The target was beta-1,4-galactosyltransferase from Agarivorans.

Target sequence: MKIFVISLSRSTGRRDLITRELAKTELDFEFFDAVDGVKGEHPLFQKYDEARAKWQGGAGLNAGELGCFASHYLMWQKCIELDESIFVFEDDVLIPDNFYDVFTLLDEVLPRYEYIKLGRGRLRSLWPVGEFVEEEPLGPLQIVKYMRQTDCAHAYALTPSAAKRFVKNASSWIHPVDDYMDKEQLSEVLQFGVEPRYVFQRGEDSDIKQTIDENTK

Starting minibinder sequence: MELTEKERLALLSQVLDDRLDRAQGGPSLADRRARRRDRYQFKADGIPDEESLRRRAAAARARR

Predicted starting complex, target first:
Amino acid sequence: MKIFVISLSRSTGRRDLITRELAKTELDFEFFDAVDGVKGEHPLFQKYDEARAKWQGGAGLNAGELGCFASHYLMWQKCIELDESIFVFEDDVLIPDNFYDVFTLLDEVLPRYEYIKLGRGRLRSLWPVGEFVEEEPLGPLQIVKYMRQTDCAHAYALTPSAAKRFVKNASSWIHPVDDYMDKEQLSEVLQFGVEPRYVFQRGEDSDIKQTIDENTK
Amino acid sequence: MELTEKERLALLSQVLDDRLDRAQGGPSLADRRARRRDRYQFKADGIPDEESLRRRAAAARARR
Repeated sequence: MKIFVISLSRSTGRRDLITRELAKTELDFEFFDAVDGVKGEHPLFQKYDEARAKWQGGAGLNAGELGCFASHYLMWQKCIELDESIFVFEDDVLIPDNFYDVFTLLDEVLPRYEYIKLGRGRLRSLWPVGEFVEEEPLGPLQIVKYMRQTDCAHAYALTPSAAKRFVKNASSWIHPVDDYMDKEQLSEVLQFGVEPRYVFQRGEDSDIKQTIDENTK
Repeated sequence: MELTEKERLALLSQVLDDRLDRAQGGPSLADRRARRRDRYQFKADGIPDEESLRRRAAAARARR
């Protein structure tokens, strides 16, 4: 399974940081140039339905949210083009030391689940987070079928069949991309992930609340 | 505005989810989205990397 890292081509500092994180894993990866929403123009932005987005969420999508949606949308198209499962990182992740072992197991089980997040946002409470898949651990992790919005899209594995449904059902953009990927009623892709929280984003140390998440179980 | 059936079901699920979080003293979905907006940016306005943040903090201290 090929690893892609979404990052702006000009973000050399961020690219250096994620390169150091991935060097610890001994896994090969490729950068995927992110869409720069601040430049304001991309063909995919024609998919933005501002009226519907504002009706549902007030302010609509900003430039960063559009760039992020386009970047992940292009990753889903890349997965379809390759006709092979892929793993996607954003360039701000902290990669656990045992990621090689987890990734190897993940590659083996992914066809059954099609889409598995290895990172989610911070939640105040995990109840009800979802249903555990007790018979299929990923090393120290358990697979969960999420029943709630879990936020973020900074680390996930994806099959071509799930990528096709993500693309098909994103003909109009009305939510931030991570909210869309959490809405299986819209995407027609079941939301699986892992527990406890595994891949974190930089800066979460000042907000480190893994103990809080565990204590609110 | 006319919603599709899938949009209506997703909206109902979102409302339930937000009520559960609020009942447990959690942030609203709007607050959670606001926290993520800085991280959506693979962008020119530059979500600072960790080292850049440290340099900015050091520069601010030096100016006091």

All structures and outcomes were computed rather than measured, with each effect judged by comparing predicted interfaces.

The first step combined R33H, R39S and Y40W, and it ranked worse than the start, which remained the parent sequence. Neither design could be placed reliably on the target, so contacts offered no explanation.

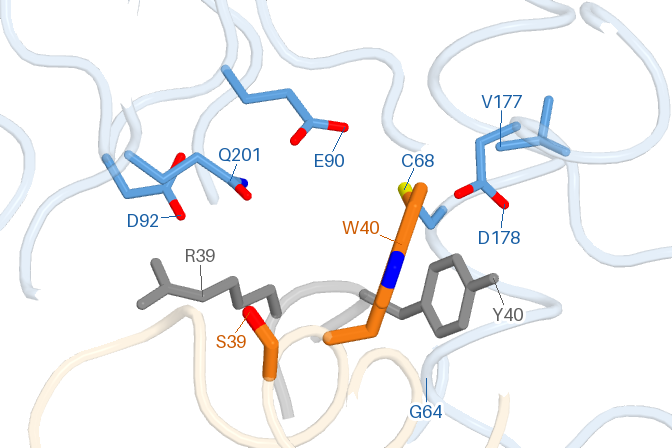
Binder changes Y40W and R39S near target residues C68, E90 and D178, with old side chains in gray, new ones in orange and target residues in blue. Only one of the repeated predictions is pictured each time, with dashes for its possible hydrogen bonds; the description keeps to bonds found in a majority of the models.

M1Q, L3I, S13L and R37H together left the ranking about the same. The new L13 lay against target Q185, and H37 against target E65, but with no net benefit the changes were not kept.

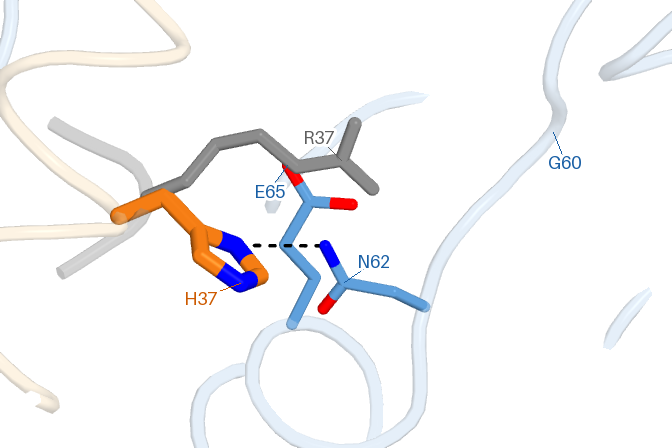
R37H beside target residues G60, N62 and E65.

With Q14D alone, predicted binding was far stronger. The parent sequence had no dependable placement, whereas here the binder's D14 formed a salt bridge with target K183. Giving that lysine a negative partner in place of a neutral amide probably helped anchor the first helix. This variant became the parent sequence.

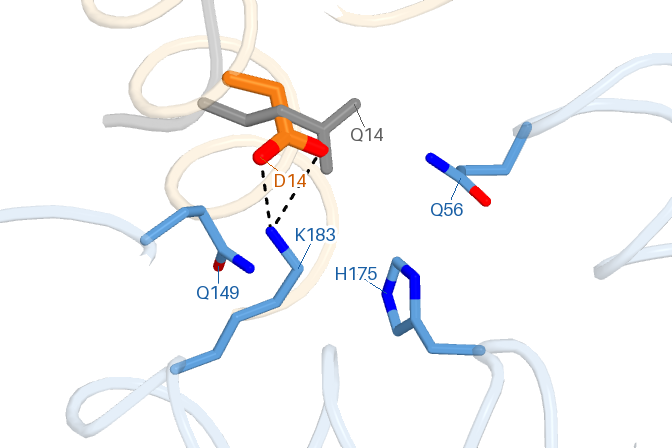
Q14D with target residues Q56, H175 and K183.

Next came E2D, L20K and Q41M, whose predicted effect was strongly negative. Binder residue 2 kept its backbone hydrogen bond to target R52, while residue 20 moved from target R148 to W127. M41 still touched target N62 but lost glutamine's hydrogen bonds to the backbone of A63 and G64, a plausible cost of removing the amide.

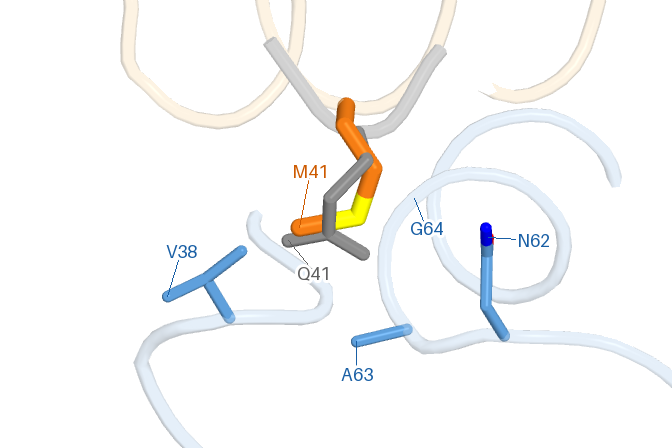
Q41M near target residues N62, A63 and G64.

The modelled interaction got much weaker with M1V, R35D, Q41E and L53Y. The binder shifted, and its E41 had no lasting contact. Binder residue 35 traded target T211 and E214 for a salt bridge with R122, which lost its bridges to binder D17 and D21. No single change could be blamed.

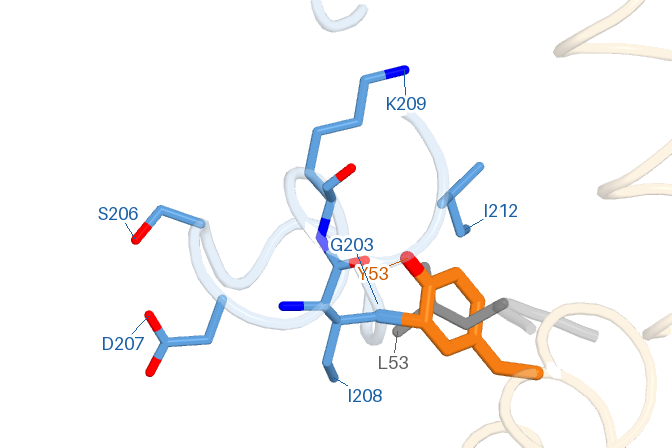
L53Y with target residues G203, S206 and I208.

A variant carrying L11T, D21E, P27S and R36H ranked far worse and could not be placed with confidence. In the parent sequence, L11 had rested on target W55, D21 had paired with target R122, and R36 had bridged target D178 and D179. Histidine, shorter and mostly neutral, probably suited that acidic pair poorly.

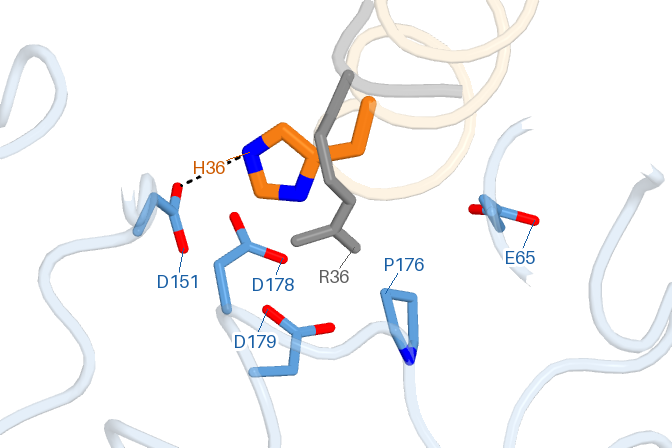
R36H near target residues D151, D178 and D179.

E2L, A10D and Q41I were expected to reduce affinity sharply. The binder's small A10 had nestled against target Q185 and L186, and aspartate there gained a salt bridge to target K183 in a shifted pose. That apparently could not offset the losses, which included the hydrogen bonds from binder positions 2 and 41.

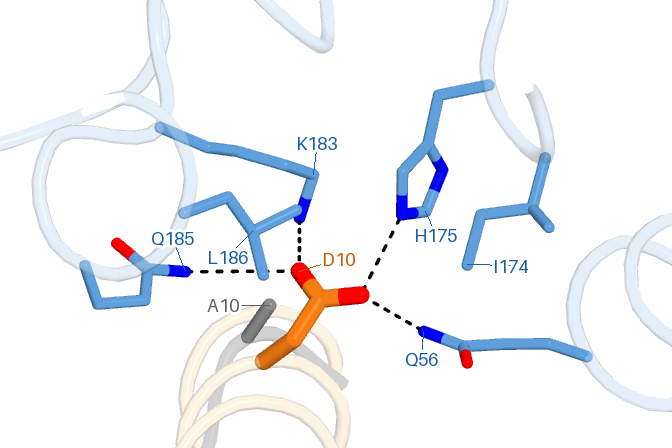
A10D among target residues Q56, H175, K183 and L186.

For D14E, R35D, D45E and A60L, the predicted effect was positive, and all four entered the parent sequence. Binder E14 kept the bridge to target K183, D35 left target T211 and E214 to pair with R122, and L60 found a hydrophobic partner in target L123. Binder E45 made no steady contact. As the pose shifted, binder D17 and D21 switched from target R122 to R124. R35D had also appeared in a much weaker variant, so the gain could only be assigned to the combination.

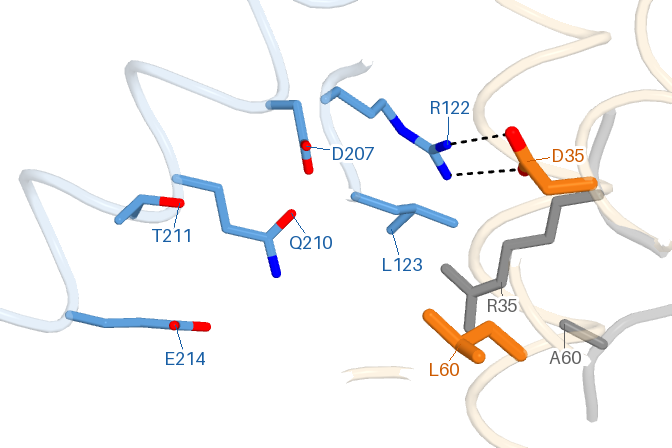
R35D and A60L with target residues R122, L123, T211 and E214.

Predicted binding became far weaker after L9V, D21S and Y40F. Binder S21 lacked aspartate's salt bridges to target R124 and R148. F40 preserved the ring's packing against target G64, E65 and C68, but without a hydroxyl it lost the hydrogen bond to E90. Either polar loss may have mattered.

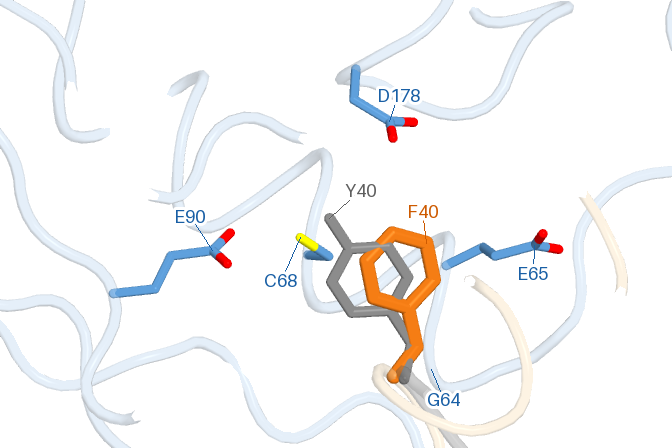
Y40F beside target residues G64, E65, C68 and E90.

The step with D21T, R37P and R39M ranked far worse, leaving the binder's position uncertain. It removed the arginines that had paired with target E65 (from binder R37) and with target E90 and D92 (from binder R39). Proline may also have distorted the second helix.

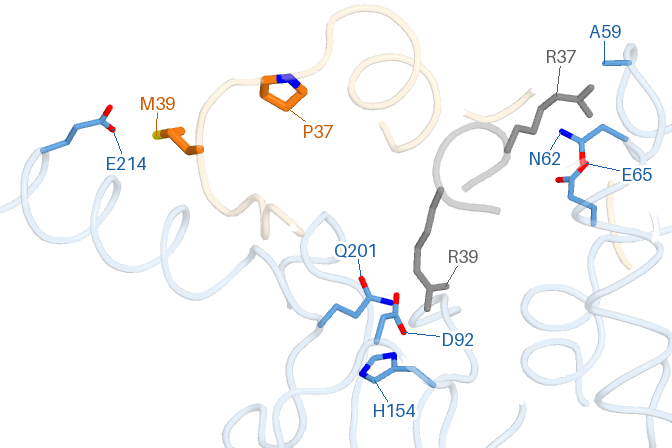
R39M and R37P laid onto the parent sequence's pose, near target residues N62, E65, D92 and Q201.

E7D, E14L, R33M and Q41G had a large negative predicted effect, and no reliable pose emerged. Binder E7, E14 and R33 had formed salt bridges with target R52, K183 and D179, respectively. Shortening the first side chain and neutralizing the others probably undermined that pairing, and glycine may have loosened the helix.

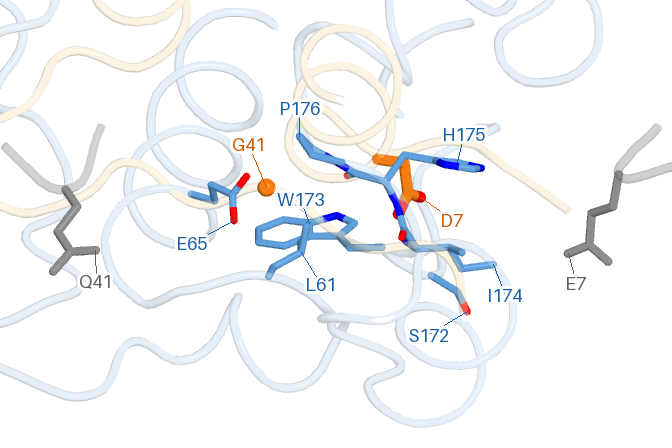
E7D and Q41G laid onto the parent sequence's pose, with target residues L61, E65, I174 and H175.

With Q24T, Q41E and K43W, the modelled interaction was much weaker. Binder positions 24 and 41 only grazed the target before and after, which pointed toward position 43. Its lysine had paired with the target's acidic E90, D91 and D92, whereas tryptophan lay against target I6 and A34 and offered no charge.

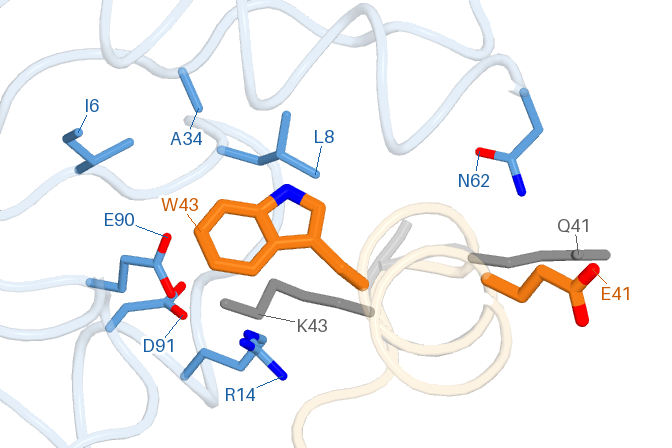
K43W and Q41E near target residues I6, A34, N62, E90 and D91.

Combining E7Y, R36K and R39Q was expected to reduce affinity greatly. Binder K36 retained the bridges to target D151, D178 and D179. However, Y7 exchanged a bridge to target R52 for packing, and Q39 hydrogen-bonded to target Q201 instead of pairing with E90 and D92. The binder shifted, and its first residues lost their hold on target R52 and W55.

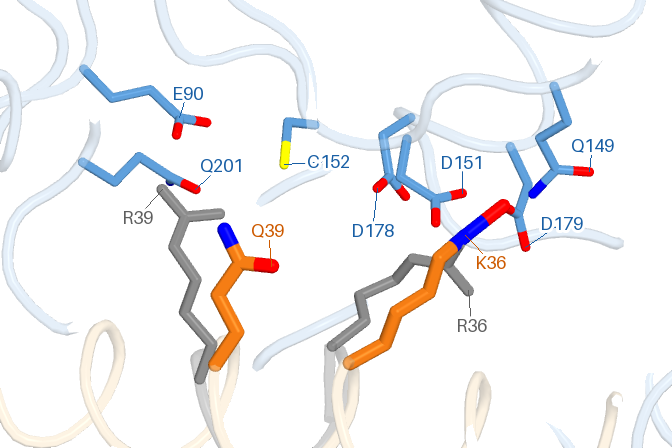
R36K and R39Q with target residues E90, D151, D178, D179 and Q201.

D21T, D49N and L53R made predicted binding stronger and were carried into the parent sequence. Binder D49 had bridged target R14 and R202 but sat close to the like-charged D92, to which neutral N49 now hydrogen-bonded. R53 kept leucine's packing on target G203 and E204 and added a salt bridge to E204, while T21 hydrogen-bonded to target R122 and R148. Better charge matching along the third helix was a plausible cause, though no change was tested alone.

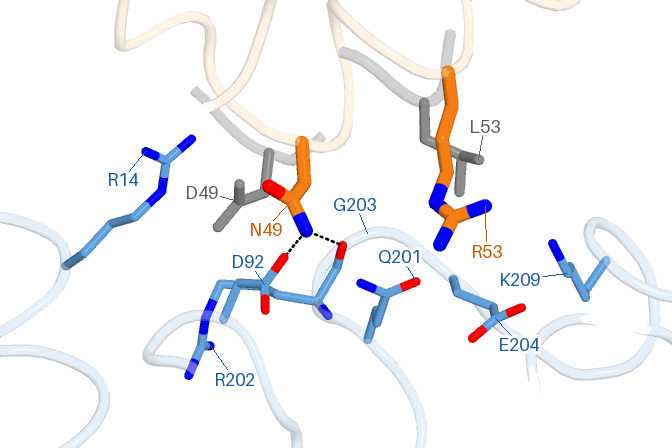
L53R and D49N beside target residues D92, R202, G203 and E204.

The set M1E, L9V, A10V and R37E ranked far worse and gave no trustworthy placement. Binder R37 had hydrogen-bonded to the backbone of target G60 and paired with E65. Glutamate there would face another negative charge, a likely penalty alongside any disturbed packing at binder positions 1, 9 and 10.

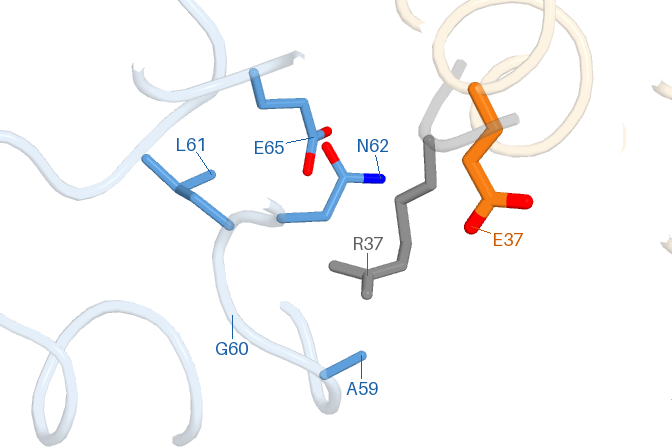
R37E laid onto the parent sequence's pose, near target residues G60, N62 and E65.

After D17E, R39G and Q41M, the modelled interaction got far weaker. Binder E17 kept its charge yet lost the bridges to target R122 and R148, suggesting that length mattered. G39 gave up arginine's bridge to target D178, and M41 lost the hydrogen bond to the backbone of target G64.

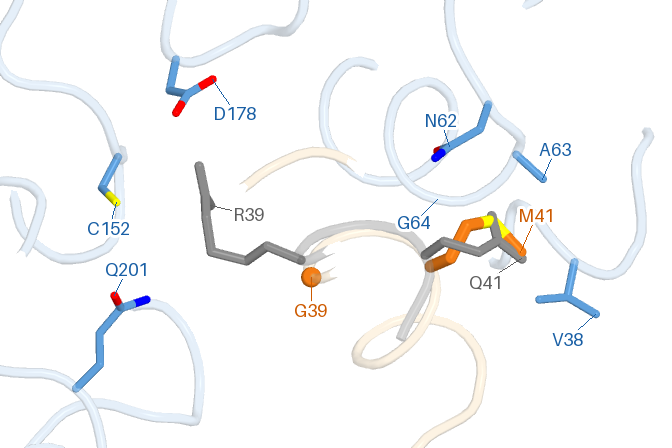
Q41M and R39G with target residues N62, A63, G64 and D178.

The predicted effect of K6T, E14Q and R39A was negative. Binder T6 lost lysine's links to target N169 and E188, Q14 held target K183 by a hydrogen bond instead of a salt bridge, and A39 no longer reached target D178. Each change removed a charge pair, so each may have contributed.

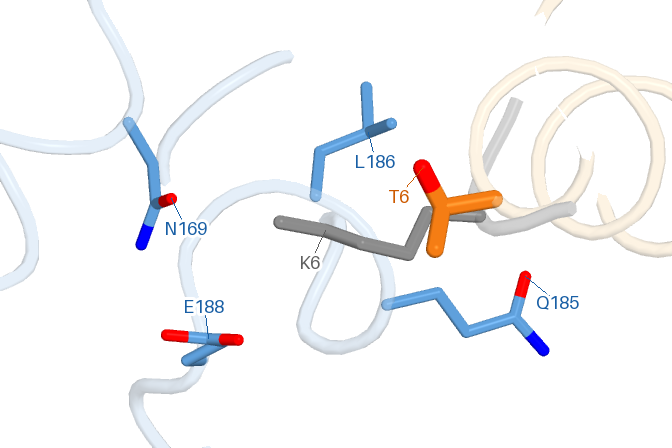
K6T near target residues N169, Q185, L186 and E188.

R32Y, R37N and I47W left predicted binding much weaker, with the pose unresolved. Losing the bridges from binder R32 to target D151 and from binder R37 to target E65 was a likely factor. Binder I47 had bonded to target R14 through its backbone, so the contacts said little about tryptophan there.

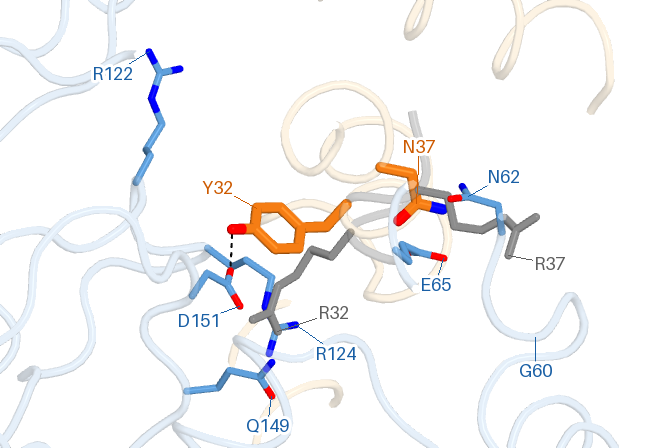
R32Y and R37N with target residues N62, E65, R122 and D151.

The best design overall came from the step with D21T, D49N and L53R, and also differed from the start by Q14E, R35D, D45E and A60L. It ranked far better than the start and had a confidently predicted interface.

Final sequence: MELTEKERLALLSEVLDDRLTRAQGGPSLADRRADRRDRYQFKAEGIPNEESRRRRAAALRARR

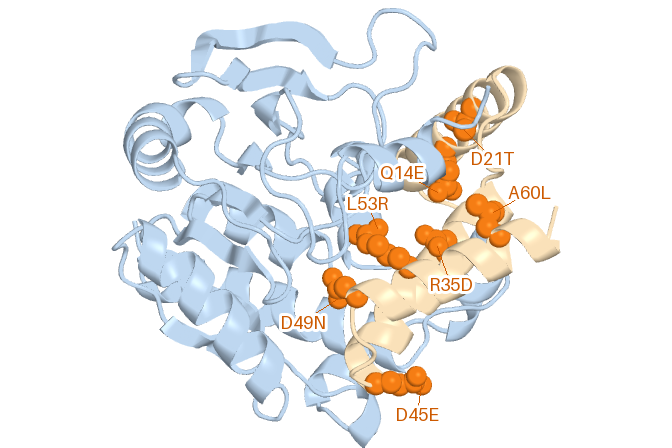
The whole final complex, with the target in pale blue, the binder in pale orange and side chains that differ from the start as orange spheres.

Against this target, the predictions favored matching charge patch by patch. The clearest case was an acid at binder position 14 facing target K183, since Q14D was the only change tested alone. The other preferences were inferred from grouped changes. On the first helix, they were K6 for target E188, E7 for target R52, and D17 for target R122 and R148, which binder T21 also reached. Nonpolar binder residues M1, L3, A10 and L11 covered target W55 and L186.

On the second helix, the predictions favored positive side chains: R32, R36 and R39 toward target D151 and D178, R37 toward target E65, and K43 toward target E90, D91 and D92. Binder Y40 and Q41 supplied both packing and hydrogen bonds. On the third helix, a neutral amide at 49 beside target D92 and an arginine at 53 beside target E204 ranked best.

The predictions generally disfavored variants that neutralized or reversed the second helix's positive charges, put proline or glycine into it, or removed the hydroxyl of binder Y40 or the amide of Q41.